Researcher: The target is an AbrB family transcriptional regulator from Rhizobiaceae: MQKQVIEFGGEPVGIVIPDQDRLKFIAVKFHVIDLDEQRFDTPDDVRSAIRDLVRARNAAPSAHV

The starting nanobody, numbered sequentially, is: QVQLVEYGGGSVQAGGYLRLSCVASGSTSGIFKMGWYRQAPGKERELVASIWSGGETKYADSVKGRFTISRDNAKNTVYLQMNSLKPEDTAVYYCAAYSLYDPIVDYWGQGTQVTVSS

The predicted pose of the binder on its target:
Amino acid sequence: MQKQVIEFGGEPVGIVIPDQDRLKFIAVKFHVIDLDEQRFDTPDDVRSAIRDLVRARNAAPSAHV
Amino acid sequence: QVQLVEYGGGSVQAGGYLRLSCVASGSTSGIFKMGWYRQAPGKERELVASIWSGGETKYADSVKGRFTISRDNAKNTVYLQMNSLKPEDTAVYYCAAYSLYDPIVDYWGQGTQVTVSS
């Protein structure tokens, strides 16, 4: 099986592996653990989900000020 | 070059317990995550529990509160303690390990049968 390493901010945060006709994300970093084992159509969809997750976490602490 | 061997499968009555072990050998230093998956007849293989090298864990909703994954770092062994077993837990249980830098991305054991009778 061929893997693709997914980077965010210049660091590896996980890998995608084939899962039938889709991709399965396996998280390396704790801050993306919510996406672990989720299925995606393309690596760009994974990167978009990671951006949304990071953005949401950065915004959540500010919402309580 | 990682080999995984599962131990501990068997048959038990509903409400019983089993403990699975997965022993990793070979070039294990690159493994960042290990986990247990299961596959019942006619169903897709599904995640049961995961443990990361940093100690973080994740569970399928169907097993939360009943199953516990743990790791013995000295023995390169991951355990799955299965309590309050239900007939729905009947499946072949597979151990898996994931490496970031190894050309082979995922390693799998041969599986061990767990059968829970009502």

Modeller: All structures and outcomes here come from a prediction model, with no binding measured.

Researcher: What do E56S in CDR2 and Y98R in CDR3 do?

Modeller: The mutant scores far below the starting design, which remains our template, the best so far. Binder E56 lay against target F30, and Y98 against target I26. Arginine may suit that hydrophobic spot poorly, but the mutant has no reliable pose to examine.

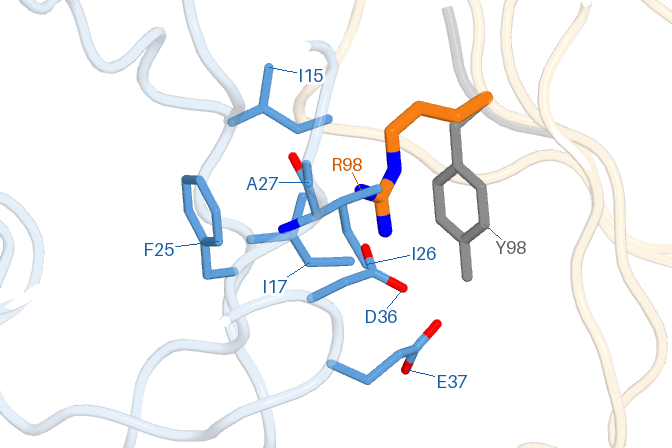
Y98R overlaid on the earlier pose near target I15 and I26, with the old side chain gray, the new orange and target residues blue. In every panel, a dashed line is a polar contact in that particular model; the text goes by what most predictions agree on, which may be fewer bonds.

Researcher: And K33A in CDR1, with L100Q and V105M in CDR3?

Modeller: Predicted binding is much weaker, and the pose uncertain. Alanine cannot make K33's salt bridges to target D36 and E37. Polar glutamine replaces a leucine touching target V5 and P12, while methionine alters the side chain against target K3, I15 and I17.

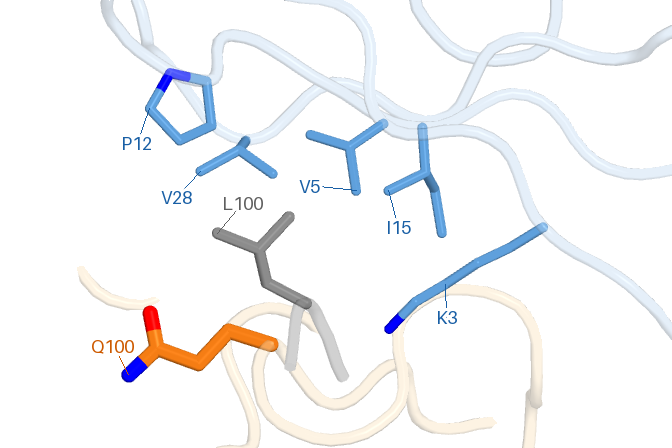
L100Q overlaid on the earlier pose near target V5 and P12.

Researcher: What about F32G in CDR1, plus V105F and D106E in CDR3?

Modeller: This mutant is predicted to bind more tightly and becomes the template. F32 covered target I15, I26, A27 and V28, whereas glycine only grazes V28, and F105 keeps no consistent contact. However, the longer E106 forms a salt bridge with target K3 and rests against I17, which aspartate only brushed. The pose shifts, bringing binder W52 onto target V28. The bridge may help, but no swap is isolated.

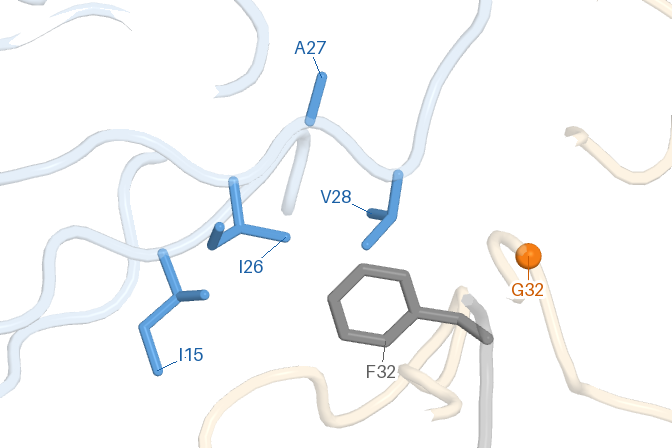
F32G beside target I15, I26, A27 and V28.

Researcher: From there, G32N and E106K?

Modeller: They score far below the template, with no dependable pose. Lysine puts a positive charge where glutamate paired with target K3, so repulsion is plausible. Asparagine also adds bulk near target V28.

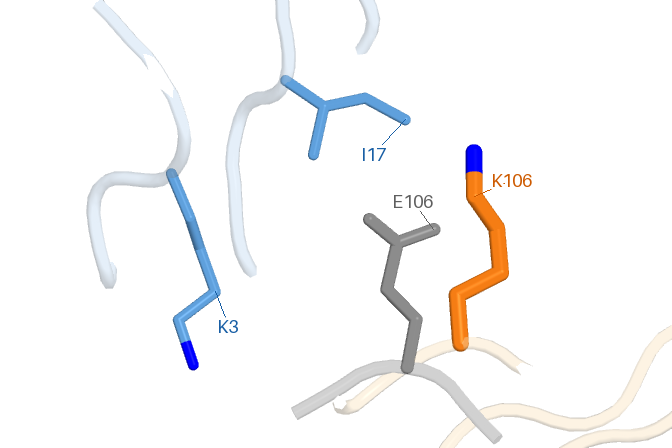
E106K beside target K3 and I17.

Researcher: How do Y98R, P103L and I104S fare, all in CDR3?

Modeller: The model predicts much weaker binding and cannot settle on a pose. In the template, Y98 touches target I15 and I26, P103 nestles among V5, P12, G14, I15 and V28, and I104 meets K3, V5 and I15. Adding charge and polarity while removing a rigid proline probably disrupts this largely nonpolar fit.

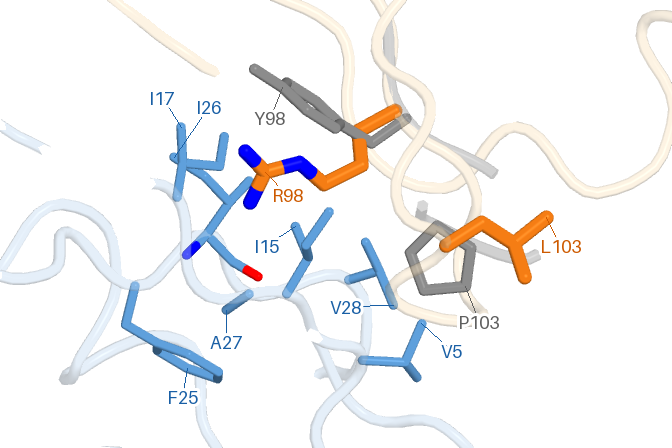
P103L and Y98R overlaid on the earlier pose near target V5, I15 and I26.

Researcher: Suppose we combine W52M in CDR2 with Y98T.

Modeller: That scores far lower, without a trustworthy pose. W52 hydrogen-bonded to the backbone of target A27 and touched V28, I33 and D36. Methionine lacks that donor, and threonine may be too short to cover target I15 and I26.

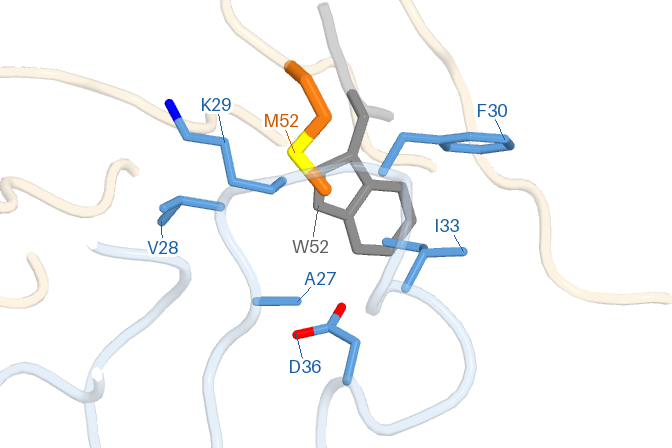
W52M beside target A27, V28, I33 and D36.

Researcher: Y98K, L100V and P103N?

Modeller: Binding is predicted to be far weaker, and the placement is unresolved. Valine shortens the side chain touching target K29. Lysine and asparagine bring polar groups to positions that both contacted target I15, a likely mismatch.

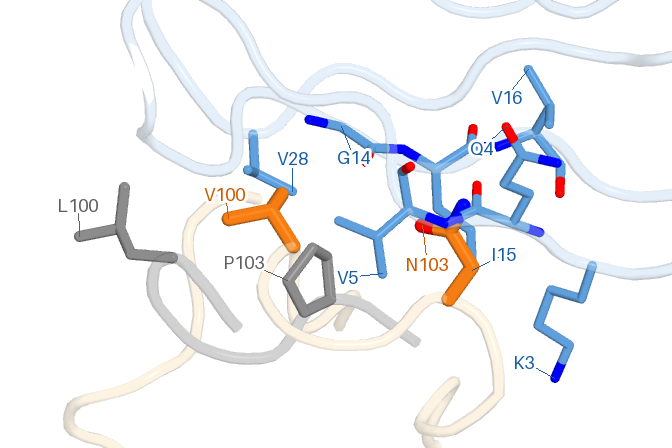
L100V and P103N overlaid on the earlier pose near target V5, I15 and V28.

Researcher: What happens with L100W, P103R and I104R?

Modeller: The mutant scores well below the template, a large drop. W100 adds target P12 and V28 to leucine's contact with K29. But R103 keeps none of proline's contacts steadily, and R104 merely skims target K3, losing its backbone hydrogen bond. The arginines seem to cost more than the tryptophan adds.

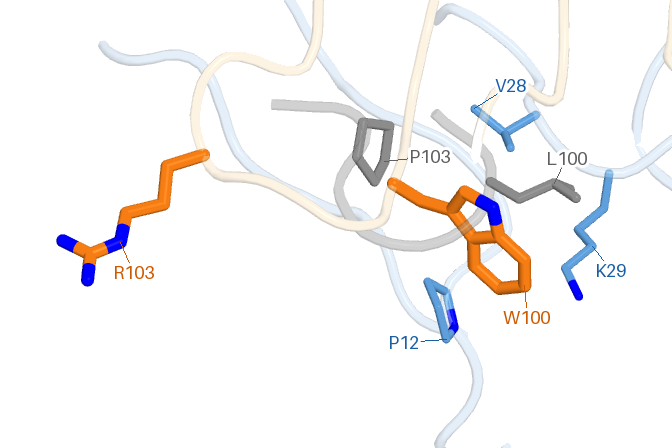
L100W and P103R near target P12, V28 and K29, with the old binder overlaid on the new pose.

Researcher: And W52F, Y98R and P103I?

Modeller: Much weaker binding is predicted, with no clear pose. Phenylalanine cannot donate the hydrogen bond to target A27, arginine brings charge beside I26, and isoleucine may reshape CDR3. Their effects cannot be separated.

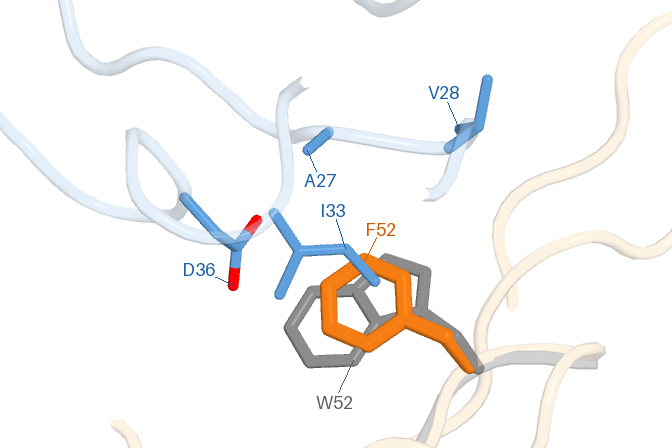
W52F overlaid on the earlier pose near target A27, V28, I33 and D36.

Researcher: How about E56R with I104V?

Modeller: It scores about level with the template, which stays. R56 touches target I33 as glutamate did, suggesting charge matters little there. V104 loses isoleucine's contacts, but binder L100 takes up target P12, V13 and G14 as P103 leaves V5, P12 and G14. The loop appears to trade one grip for another.

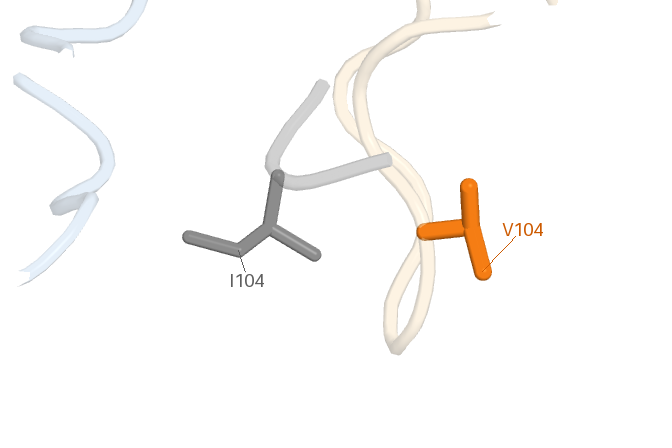
I104V with the old binder overlaid on the new pose and no target residue close enough to draw.

Researcher: K58L in CDR2, together with E106D?

Modeller: The pair is predicted to bind far more weakly, and the pose is doubtful. Leucine lacks K58's amine for hydrogen bonding to the backbone of target I33. Aspartate keeps the negative charge but may fall short of target K3.

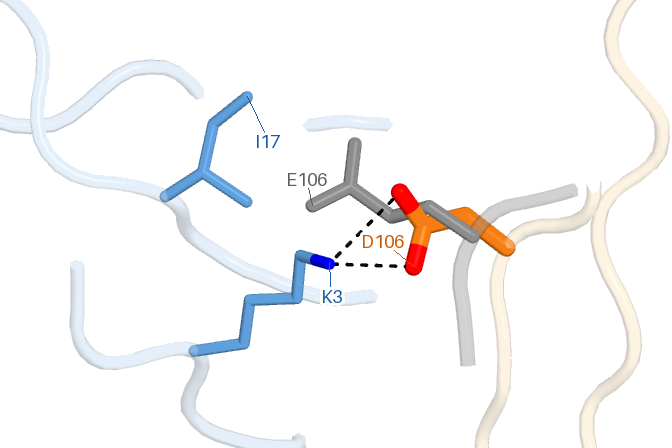
E106D beside target K3 and I17.

Researcher: What of the CDR3 neighbours Y98M and S99A?

Modeller: They score far below the template, with no settled pose. S99 made only glancing contact with target V28, so I suspect the loss of the ring against target I15 and I26, though serine could also support the loop.

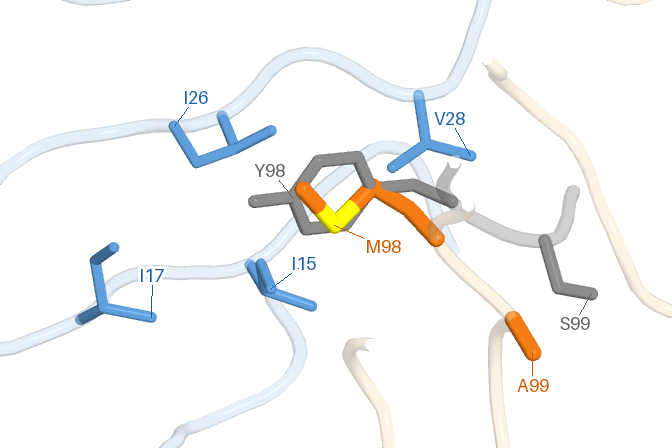
Y98M and S99A near target I15, I26 and V28.

Researcher: Take W52F and Y98R with P103L.

Modeller: Predicted binding is far weaker, and no pose is convincing. The swaps remove the hydrogen-bond donor to target A27, the ring against I26 and the proline against P12. Leucine is nonpolar too, but cannot constrain a backbone as proline does.

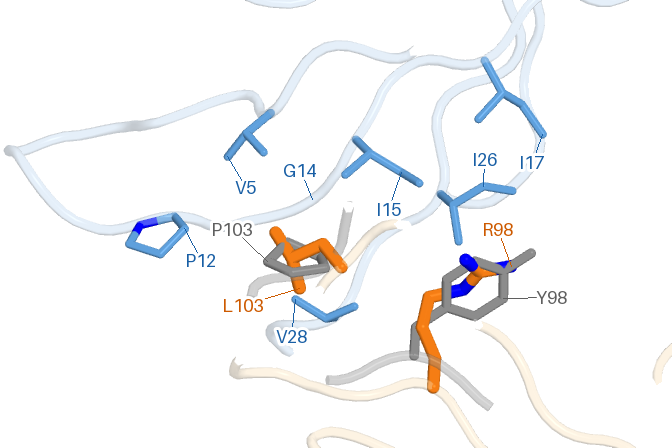
P103L and Y98R near target V5, P12, I15 and I26.

Researcher: What do E56S and Y98R do on the current template?

Modeller: They score far lower here too, leaving the pose undetermined. E56 now borders target I33 and tolerated arginine alongside I104V, so the charge introduced near target I15 and I26 is the likelier cause.

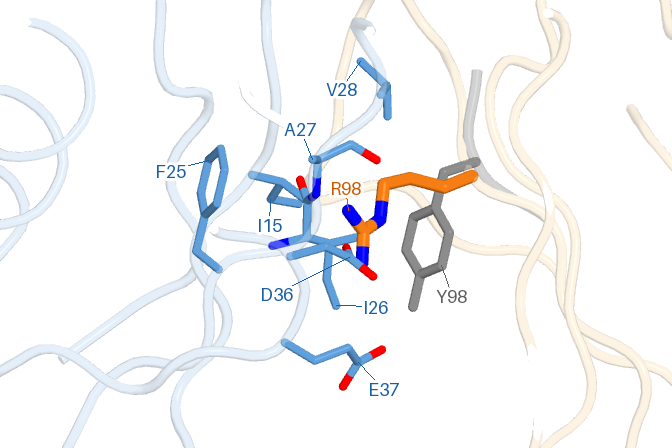
Y98R overlaid on the earlier pose near target I15 and I26.

Researcher: And Y98W with E106I?

Modeller: The prediction is much weaker binding, without a credible pose. Isoleucine might suit target I17 but cannot pair with K3. Tryptophan keeps a ring near target I15 and I26, though a bulkier one.

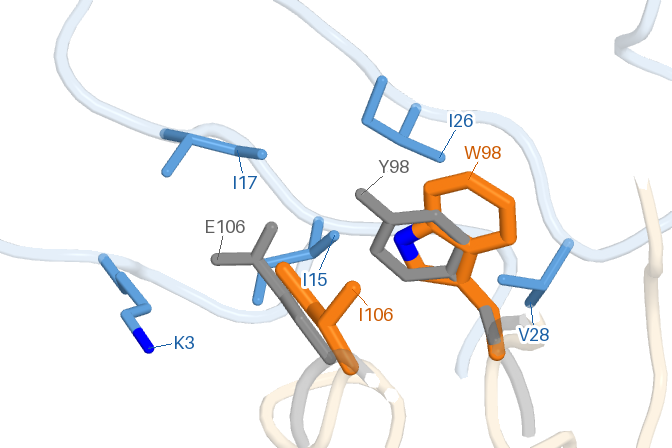
Y98W and E106I near target K3, I15, I17 and I26.

Researcher: Now W52L, E56W and Y98W?

Modeller: This mutant scores below the template. L52 touches target V28, F30 and I33 but loses the A27 hydrogen bond. W56 moves from target I33 to F30, and W98 keeps I26 but not I15. Binder K33 gains a bond to the A27 backbone while losing its bridge to E37, and I104 loses its bond to K3. Those losses may outweigh the gains.

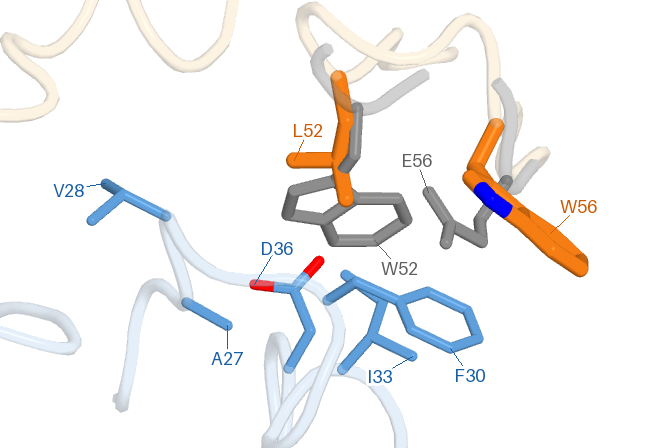
W52L and E56W near target V28, F30 and I33.

Researcher: What about W52F with K58T?

Modeller: It is predicted to bind more tightly and becomes the template. The pose shifts, and F52 lies against target V28, K29, F30 and I33. T58 trades lysine's backbone hydrogen bond for packing against target I33. Binder K33 takes over the bond to A27, giving up I26 and E37, while E56 reaches F30 and L100 reaches P12. The smaller side chains may fit more snugly together. Earlier W52F mutants also changed Y98 and P103, which may explain their lower scores.

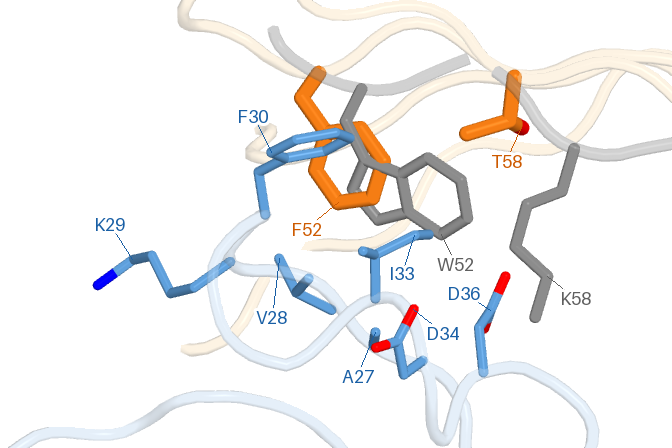
W52F and K58T near target V28, K29, F30 and I33.

Researcher: On that template, E56T, L100I and E106Y?

Modeller: They score far lower, with no reliable placement. Tyrosine cannot form the salt bridge to target K3. Isoleucine branches differently from the leucine covering target P12, V13, G14 and V28, and threonine may not reach F30.

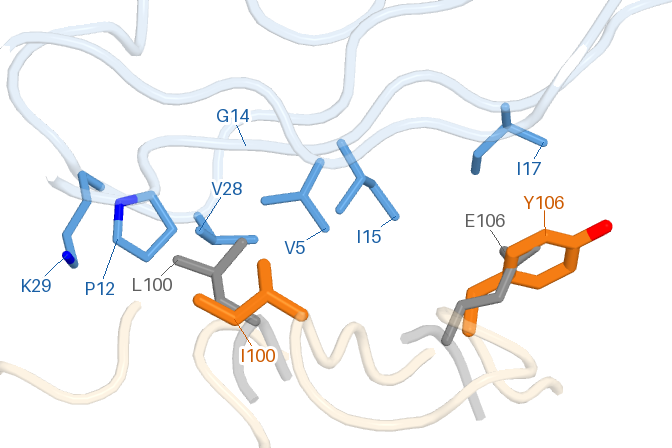
L100I and E106Y near target P12, G14, I17 and V28.

Researcher: And F52G and E56M, with Y101L in CDR3?

Modeller: These are predicted to bind much more weakly, and the pose is unclear. Glycine removes the ring against target V28, K29, F30 and I33, probably leaving a gap. The other swaps alter side chains touching target F30 and P12.

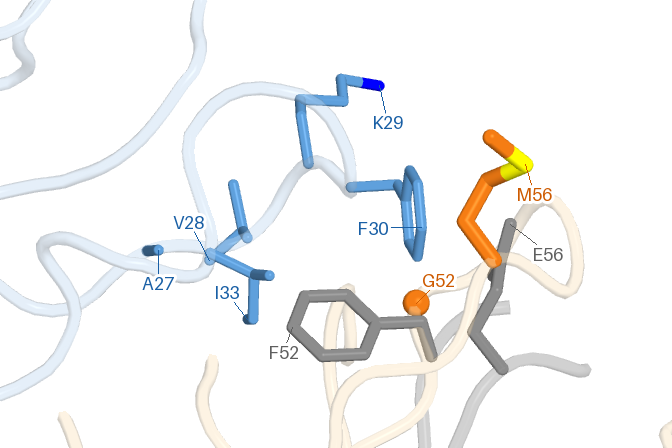
F52G and E56M near target V28, K29, F30 and I33.

Researcher: Which design is best overall?

Modeller: The one carrying F32G, W52F, K58T, V105F and D106E, which scores far above the start and has a confidently predicted interface: QVQLVEYGGGSVQAGGYLRLSCVASGSTSGIGKMGWYRQAPGKERELVASIFSGGETTYADSVKGRFTISRDNAKNTVYLQMNSLKPEDTAVYYCAAYSLYDPIFEYWGQGTQVTVSS

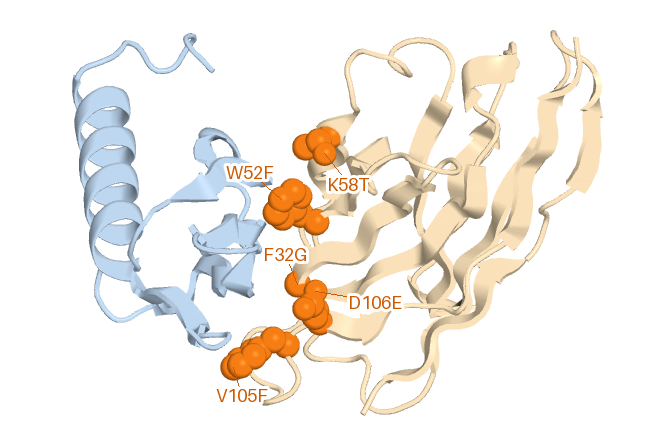
The final complex, with the target pale blue, the binder pale orange and side chains changed from the start as orange spheres.

Researcher: What does this target want from a binder?

Modeller: The predictions favor nonpolar coverage supported by well-placed charges. In CDR2, that means a ring such as F52 against target V28 through I33, with compact T58 beside it. In CDR3, Y98 covers target I15 and I26, L100 spans P12 to G14 and V28, Y101 meets P12, and F105 now touches V5 and I15.

For polar contacts, they favor a long acidic side chain at binder 106 for target K3, binder K33 for target D36 and the A27 backbone, and framework Y37 for target E37. Binder 32 can be tiny, and 56 appears tolerant of either charge.

They disfavor replacing Y98 or P103, especially with charged residues, shortening or neutralizing E106, reversing its charge, and stripping the side chain from 52. Every swap came with others, so these preferences remain inferences.